# Side-chain swaps in a minibinder against an LGFP repeat-containing protein

The surface covered by the binder was a patch of short strands and loops on an LGFP repeat-containing protein from Streptosporangiaceae, where aromatic and aliphatic side chains lay among polar and charged ones. The target sequence may represent one domain of the protein.

Target: MRLRTSLTALLSATAVAVTLTAATTSPANAAAIPKFKQPKVFGTSFQKDPKHDFTKRISPRHDGVLRGWITHHRGGIAEYEPIKWAKGKHTQGRFVGPPEGDVTRYASPISKNVAFYSSYGCRGGDGGVTVDNRGVGDKRCSRKEFFSRLKDRHPALITVYRGKIVKFQEIYVP

Starting minibinder, 73 residues: MKKEKVDYKLKSIKRLSKTDDSSTFKLSYYPKDSKEKKEKTITLSKEDAENLPSFFQGGNKKLQKIINKAINS

Nothing here was measured, and every structure and outcome was a computed prediction. Each trial applied one or more swaps to the best design so far, termed the parent. The starting design, which had no reliably modelled position on the target, was the first parent.

## Trial 1: P53G/F56Y

The P53G/F56Y variant was predicted to bind worse than the parent. Both swaps lay in the binder's first helix, one adding backbone flexibility and the other a hydroxyl on an aromatic ring. Neither design docked convincingly, so contacts could not explain the loss, and the pair was discarded.

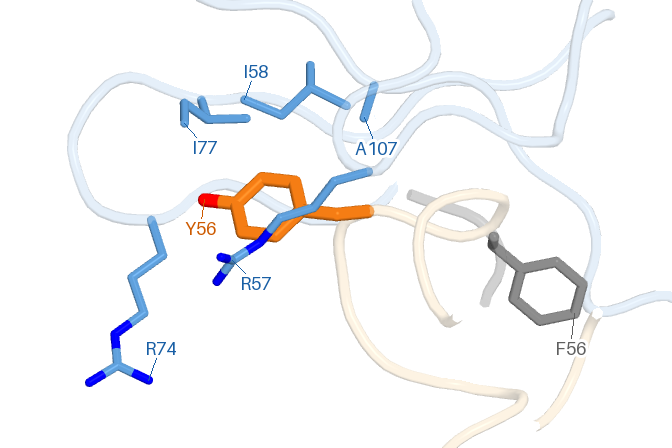
F56Y, with the old binder laid onto the new pose, showing the old side chain in gray, the new in orange and target R57, I58, R74, I77 and A107 in blue. These views use one predicted model apiece and draw its polar contacts as dashes; the discussion ignores those that don't recur across predictions.

## Trial 2: G59E

The G59E variant kept about the same predicted affinity. It introduced a negative charge into the binder loop after the first helix, but the placement on the target remained uncertain and no partner could be assigned. The parent stood.

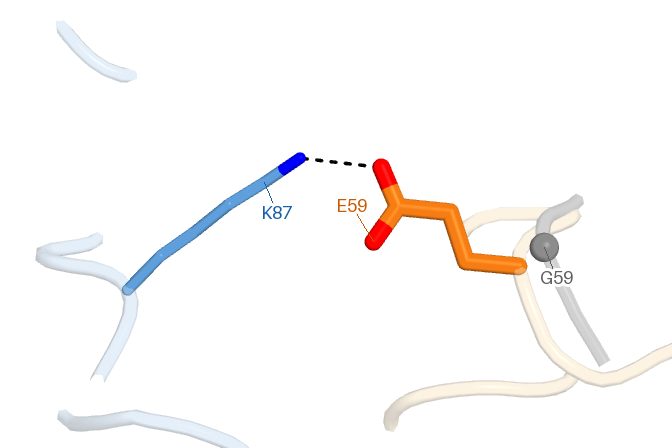
G59E beside target K87.

## Trial 3: S12F

For S12F, the result was a fall in predicted affinity. A large aromatic ring replaced a small polar group in the binder's first strand. With no dependable pose before or after, the cause was unresolved, and the swap was dropped.

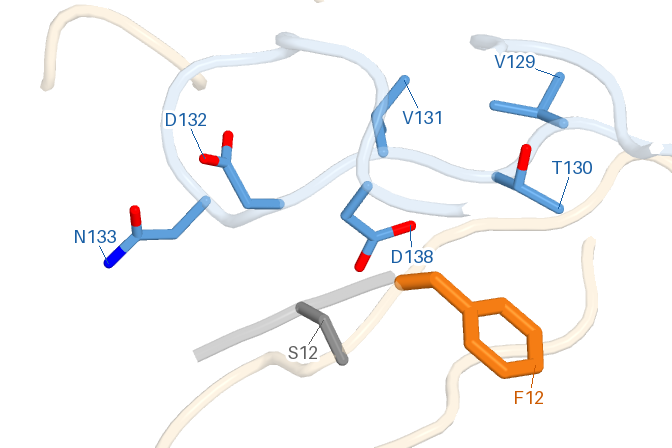
S12F with target V129 through N133 and D138.

## Trial 4: P53T

Against the parent, P53T won on predicted affinity by a wide margin. A well-defined complex appeared, with T53 of the first helix resting against target F42 and W85. Threonine restores the backbone NH that proline lacks and offers a methyl group to aromatic rings, and either feature may have helped. Glycine had also removed the proline, but it lacked a side chain and had come with another swap. P53T became the parent.

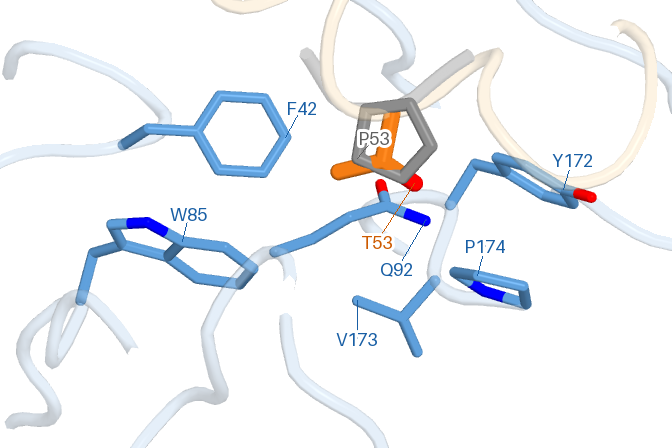
P53T among target F42, W85, Q92, Y172, V173 and P174.

## Trial 5: S54G

When S54G was examined, modelled binding was greatly diminished. The backbone of binder S54 had hydrogen-bonded to target Q92, whereas the variant had no settled pose. Glycine can make the same bond, so its flexibility may instead have loosened the helix presenting that backbone. Serine was retained.

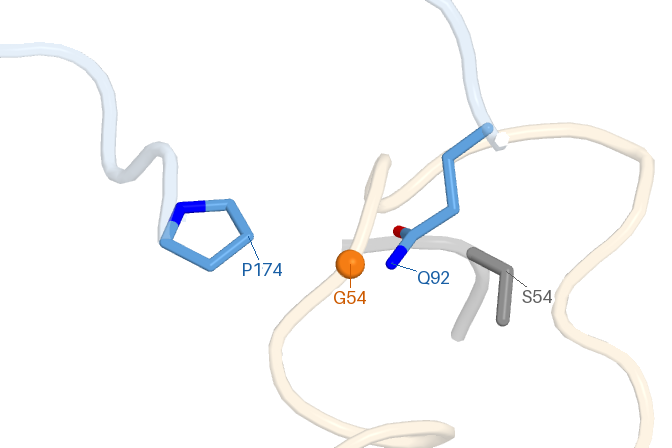
S54G near target Q92 and P174, with the variant laid onto the earlier design's pose.

## Trial 6: I13V/G59E

The I13V/G59E variant was expected to bind the target better. In the binder's first strand, valine preserved the main-chain hydrogen bond that isoleucine had made with target V131. In the loop, where glycine had no lasting contact, E59 formed a salt bridge with target K87, although binder Q57 lost its hydrogen bond to target W85.

The charge pairing was a plausible source of the gain, and the earlier tie for G59E had come from a parent with no defined pose. Neither swap was isolated in this background, however, and both were carried forward.

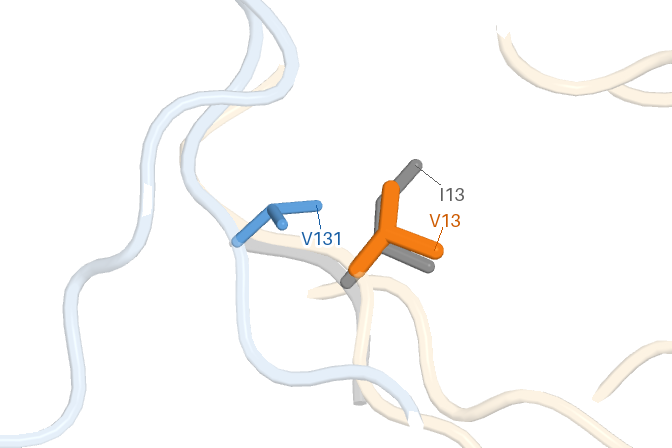
I13V beside target V131.

## Trial 7: E50S/F56L

The E50S/F56L variant lost a great deal of predicted affinity and could no longer be placed with confidence. In the parent's first helix, the backbone of E50 had bonded to target Q92, while F56 had nestled against target V131, N133, R134, G135 and Y172. Leucine may have been unable to fill the space of that broad ring, though this trial could not separate the swaps. Both were rejected.

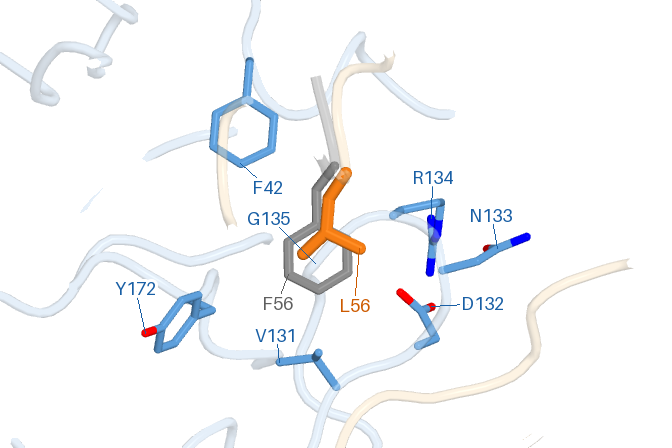
F56L among target F42, V131 through G135 and Y172.

## Trial 8: L52Q

For L52Q, predicted binding was much weaker. Binder L52, in the first helix, had only grazed target Q92 and Y172, yet its replacement left no reliable pose. Such light contact hardly explained the loss, and the polar amide may have disturbed the binder's own hydrophobic packing. Leucine stayed.

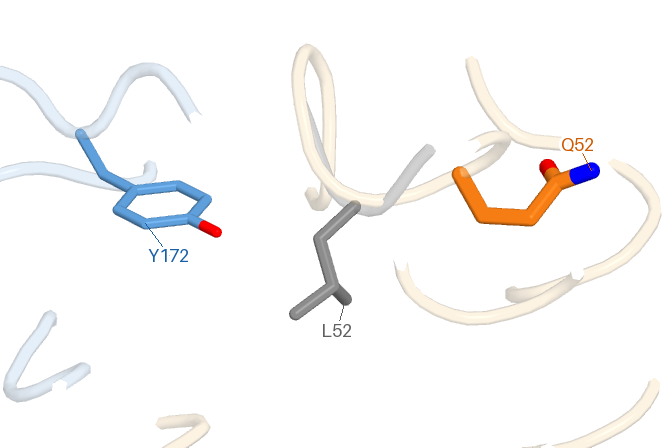
L52Q near target Y172, with the variant laid onto the earlier design's pose.

## Trial 9: S12A

Compared with the parent, S12A lost on computed affinity. Both side chains merely brushed target V131, D132 and D138, so the contacts did not account for the difference. A polar group may have suited this strand position beside the aspartates, consistent with the earlier result for phenylalanine. The parent was unchanged.

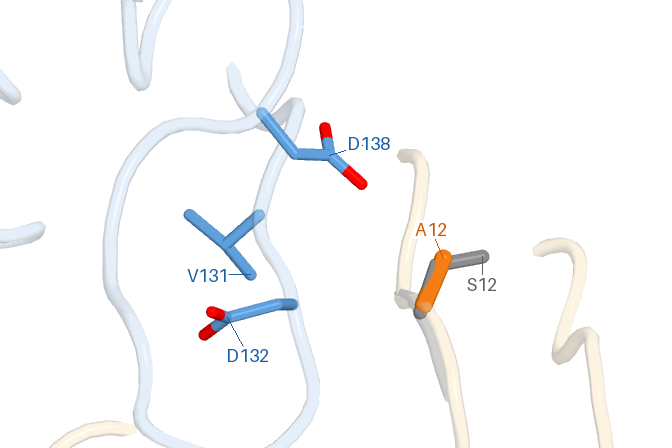
S12A near target V131, D132 and D138.

## Trial 10: L10Y

With L10Y, predicted binding was sharply diminished. L10, in the binder's first strand, had lain against target N133 and hydrogen-bonded to it through the backbone. The variant had no trustworthy pose, perhaps because the larger, rigid ring could not be accommodated at this end of the strand. It was set aside.

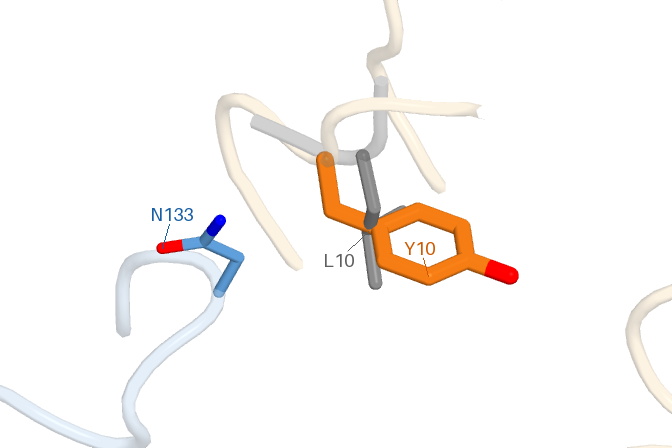
L10Y beside target N133, with the variant laid onto the earlier design's pose.

## Trial 11: R15Q

The R15Q variant was predicted to bind the target better. Glutamine kept the packing and main-chain hydrogen bond that arginine had made with target V129, and it also settled against target G128. A shorter, neutral side chain may have fitted more closely where the binder's first strand met this glycine-rich loop. The variant became the parent.

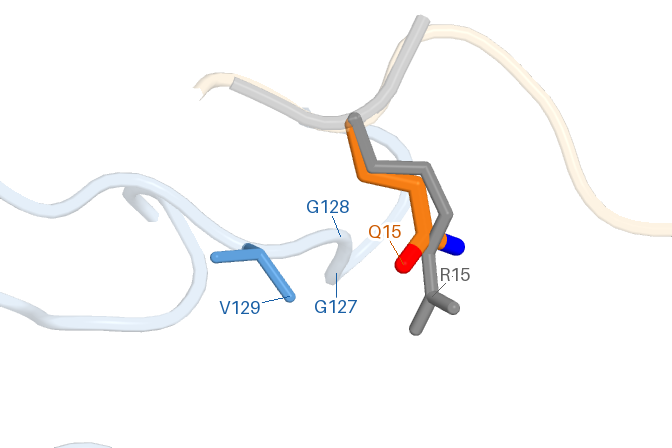
R15Q with target G127, G128 and V129.

## Trial 12: Q57N/E59P

The Q57N/E59P variant lost much of its predicted affinity, along with a defined pose. In the parent, helical Q57 had leaned on target F42 and W85, while E59 in the loop now made only marginal contact with target K87. Asparagine is a poorer helix former than glutamine, and proline both removes the charge and constrains the backbone. Either could have been responsible, and neither was kept.

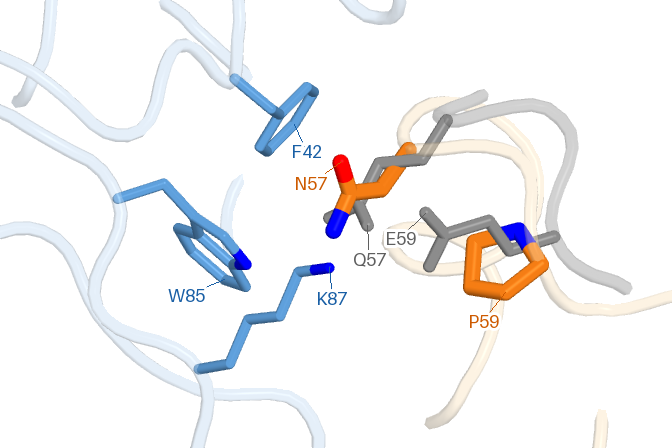
Q57N and E59P near target F42, W85 and K87.

## Trial 13: E4G/Q57A

The outlook for E4G/Q57A was stronger predicted binding. Binder loop position 4 had no persistent target contact in either form, while A57 packed against target F42 and W85 as glutamine had. Elsewhere in the helix, T53 gained a hydrogen bond to the backbone of target Y172, S54 came to rest on target Q92, and F56 reached target F42.

A small, helix-favoring alanine may have let the helix seat more closely, although a contribution from E4G could not be excluded. Both swaps entered the parent.

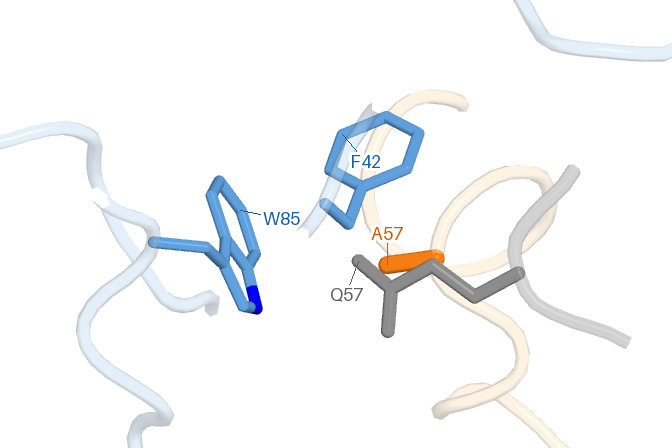
Q57A against target F42 and W85.

## Trial 14: K38Q/E50S

Against the parent, K38Q/E50S tied on predicted affinity and was not adopted. Position 38, in the binder's third strand, did not engage the target with either side chain. S50 retained the hydrogen bond to target Q92, presumably because it was made by the backbone. This tolerance pointed to F56L as the likelier cause of the loss in trial 7, although the parents differed.

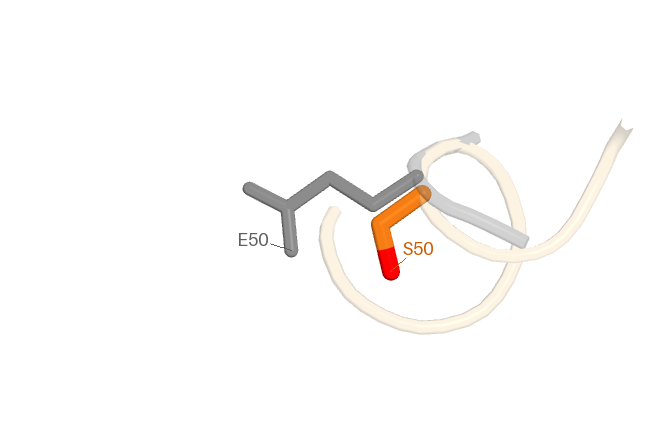
E50S, with no target residue close enough to be drawn.

## Trial 15: S12R

When S12R was examined, computed binding was essentially unaffected. Serine had lightly touched target V131, D132, N133 and D138, whereas arginine packed on D138 and formed a salt bridge with it. The cost of desolvating the charges and ordering a long side chain may have offset that bridge. The tie fitted a preference for polar residues here, and serine remained.

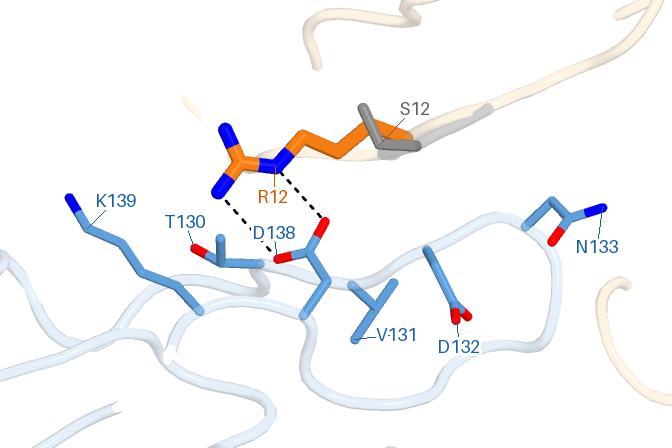
S12R with target T130 through N133, D138 and K139.

## Trial 16: K38Q

The K38Q variant was predicted to bind about as well as the parent. Neither lysine nor glutamine held a contact with the target from the third strand, so the charge appeared to matter little. The swap was not taken up.

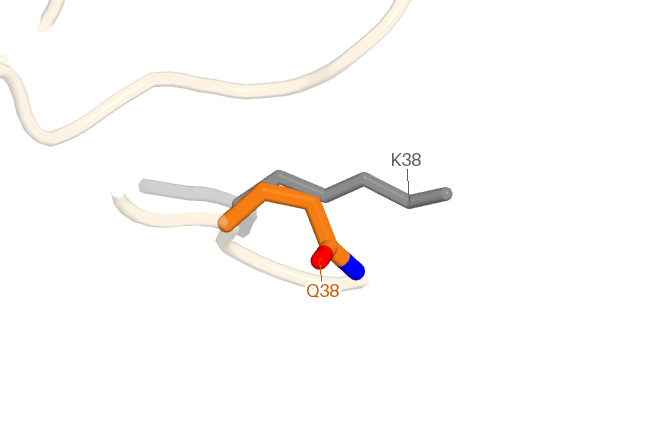
K38Q, with no target residue close enough to be drawn.

## Trial 17: E50S/K69E

The E50S/K69E variant roughly kept its modelled affinity. The backbone at binder position 50 again bonded to target Q92, and position 69 in the second helix had no stable target contact with either charge. The parent was retained.

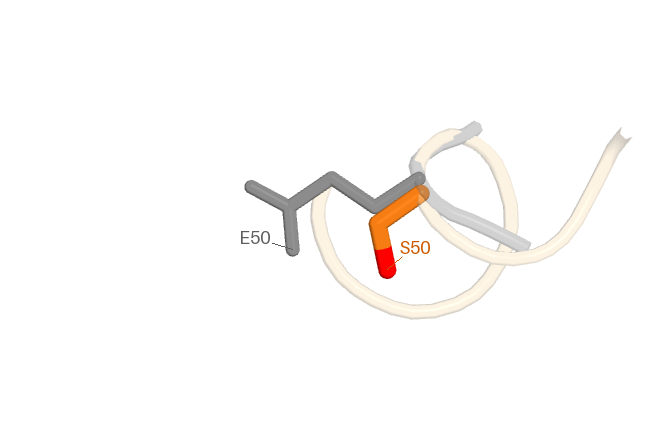
E50S, shown without target residues because none lay close enough.

## The resulting design

The best design came from trial 13 and carried E4G/I13V/R15Q/P53T/Q57A/G59E. It was predicted to bind far better than the start, through a confidently modelled interface.

Final minibinder: MKKGKVDYKLKSVKQLSKTDDSSTFKLSYYPKDSKEKKEKTITLSKEDAENLTSFFAGENKKLQKIINKAINS

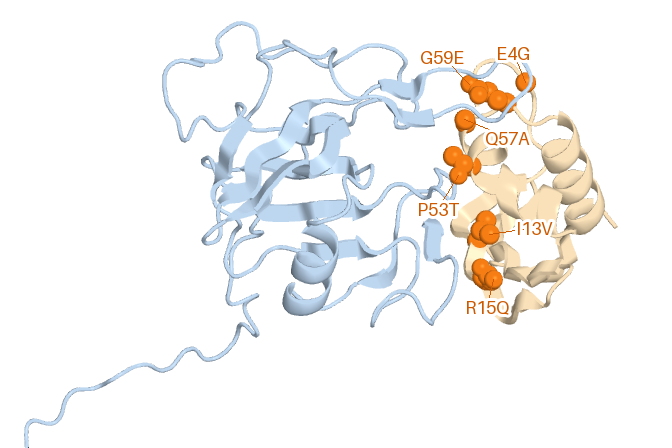
The whole final complex, with the target in pale blue, the binder in pale orange and the side chains that differ from the start as orange spheres.

## What the target wanted from a binder

The predictions favored a binder that presented a strand and a helix together. Along the strand, binder K11, V13 and Q15 made main-chain hydrogen bonds with target N133, V131 and V129, respectively, while binder L10 packed on N133 and F25, from the second strand, on V129. The preferred side chains were leucine at 10, a polar residue at 12, a β-branched one at 13 and neutral glutamine at 15.

On the helix, the models favored compact residues, T53 and A57, against target F42 and W85, with phenylalanine at 56 spanning target F42, V131 and N133 through G135. Hydrophobic L52 lay on target Y172, and the backbones of binder E50 and S54 bonded to target Q92. Just beyond the helix, glutamate at 59 ended up packed against target W85 and K87 and hydrogen-bonded to W85. Binder positions 38, 50 and 69 tolerated the swaps tried, and a salt bridge from position 12 brought no predicted gain.

The predictions argued against proline at 53, glycine at 54, glutamine at 52, tyrosine at 10, and alanine or phenylalanine at 12. Replacing F56 and introducing Q57N/E59P also appeared best avoided, although that evidence came only from paired swaps.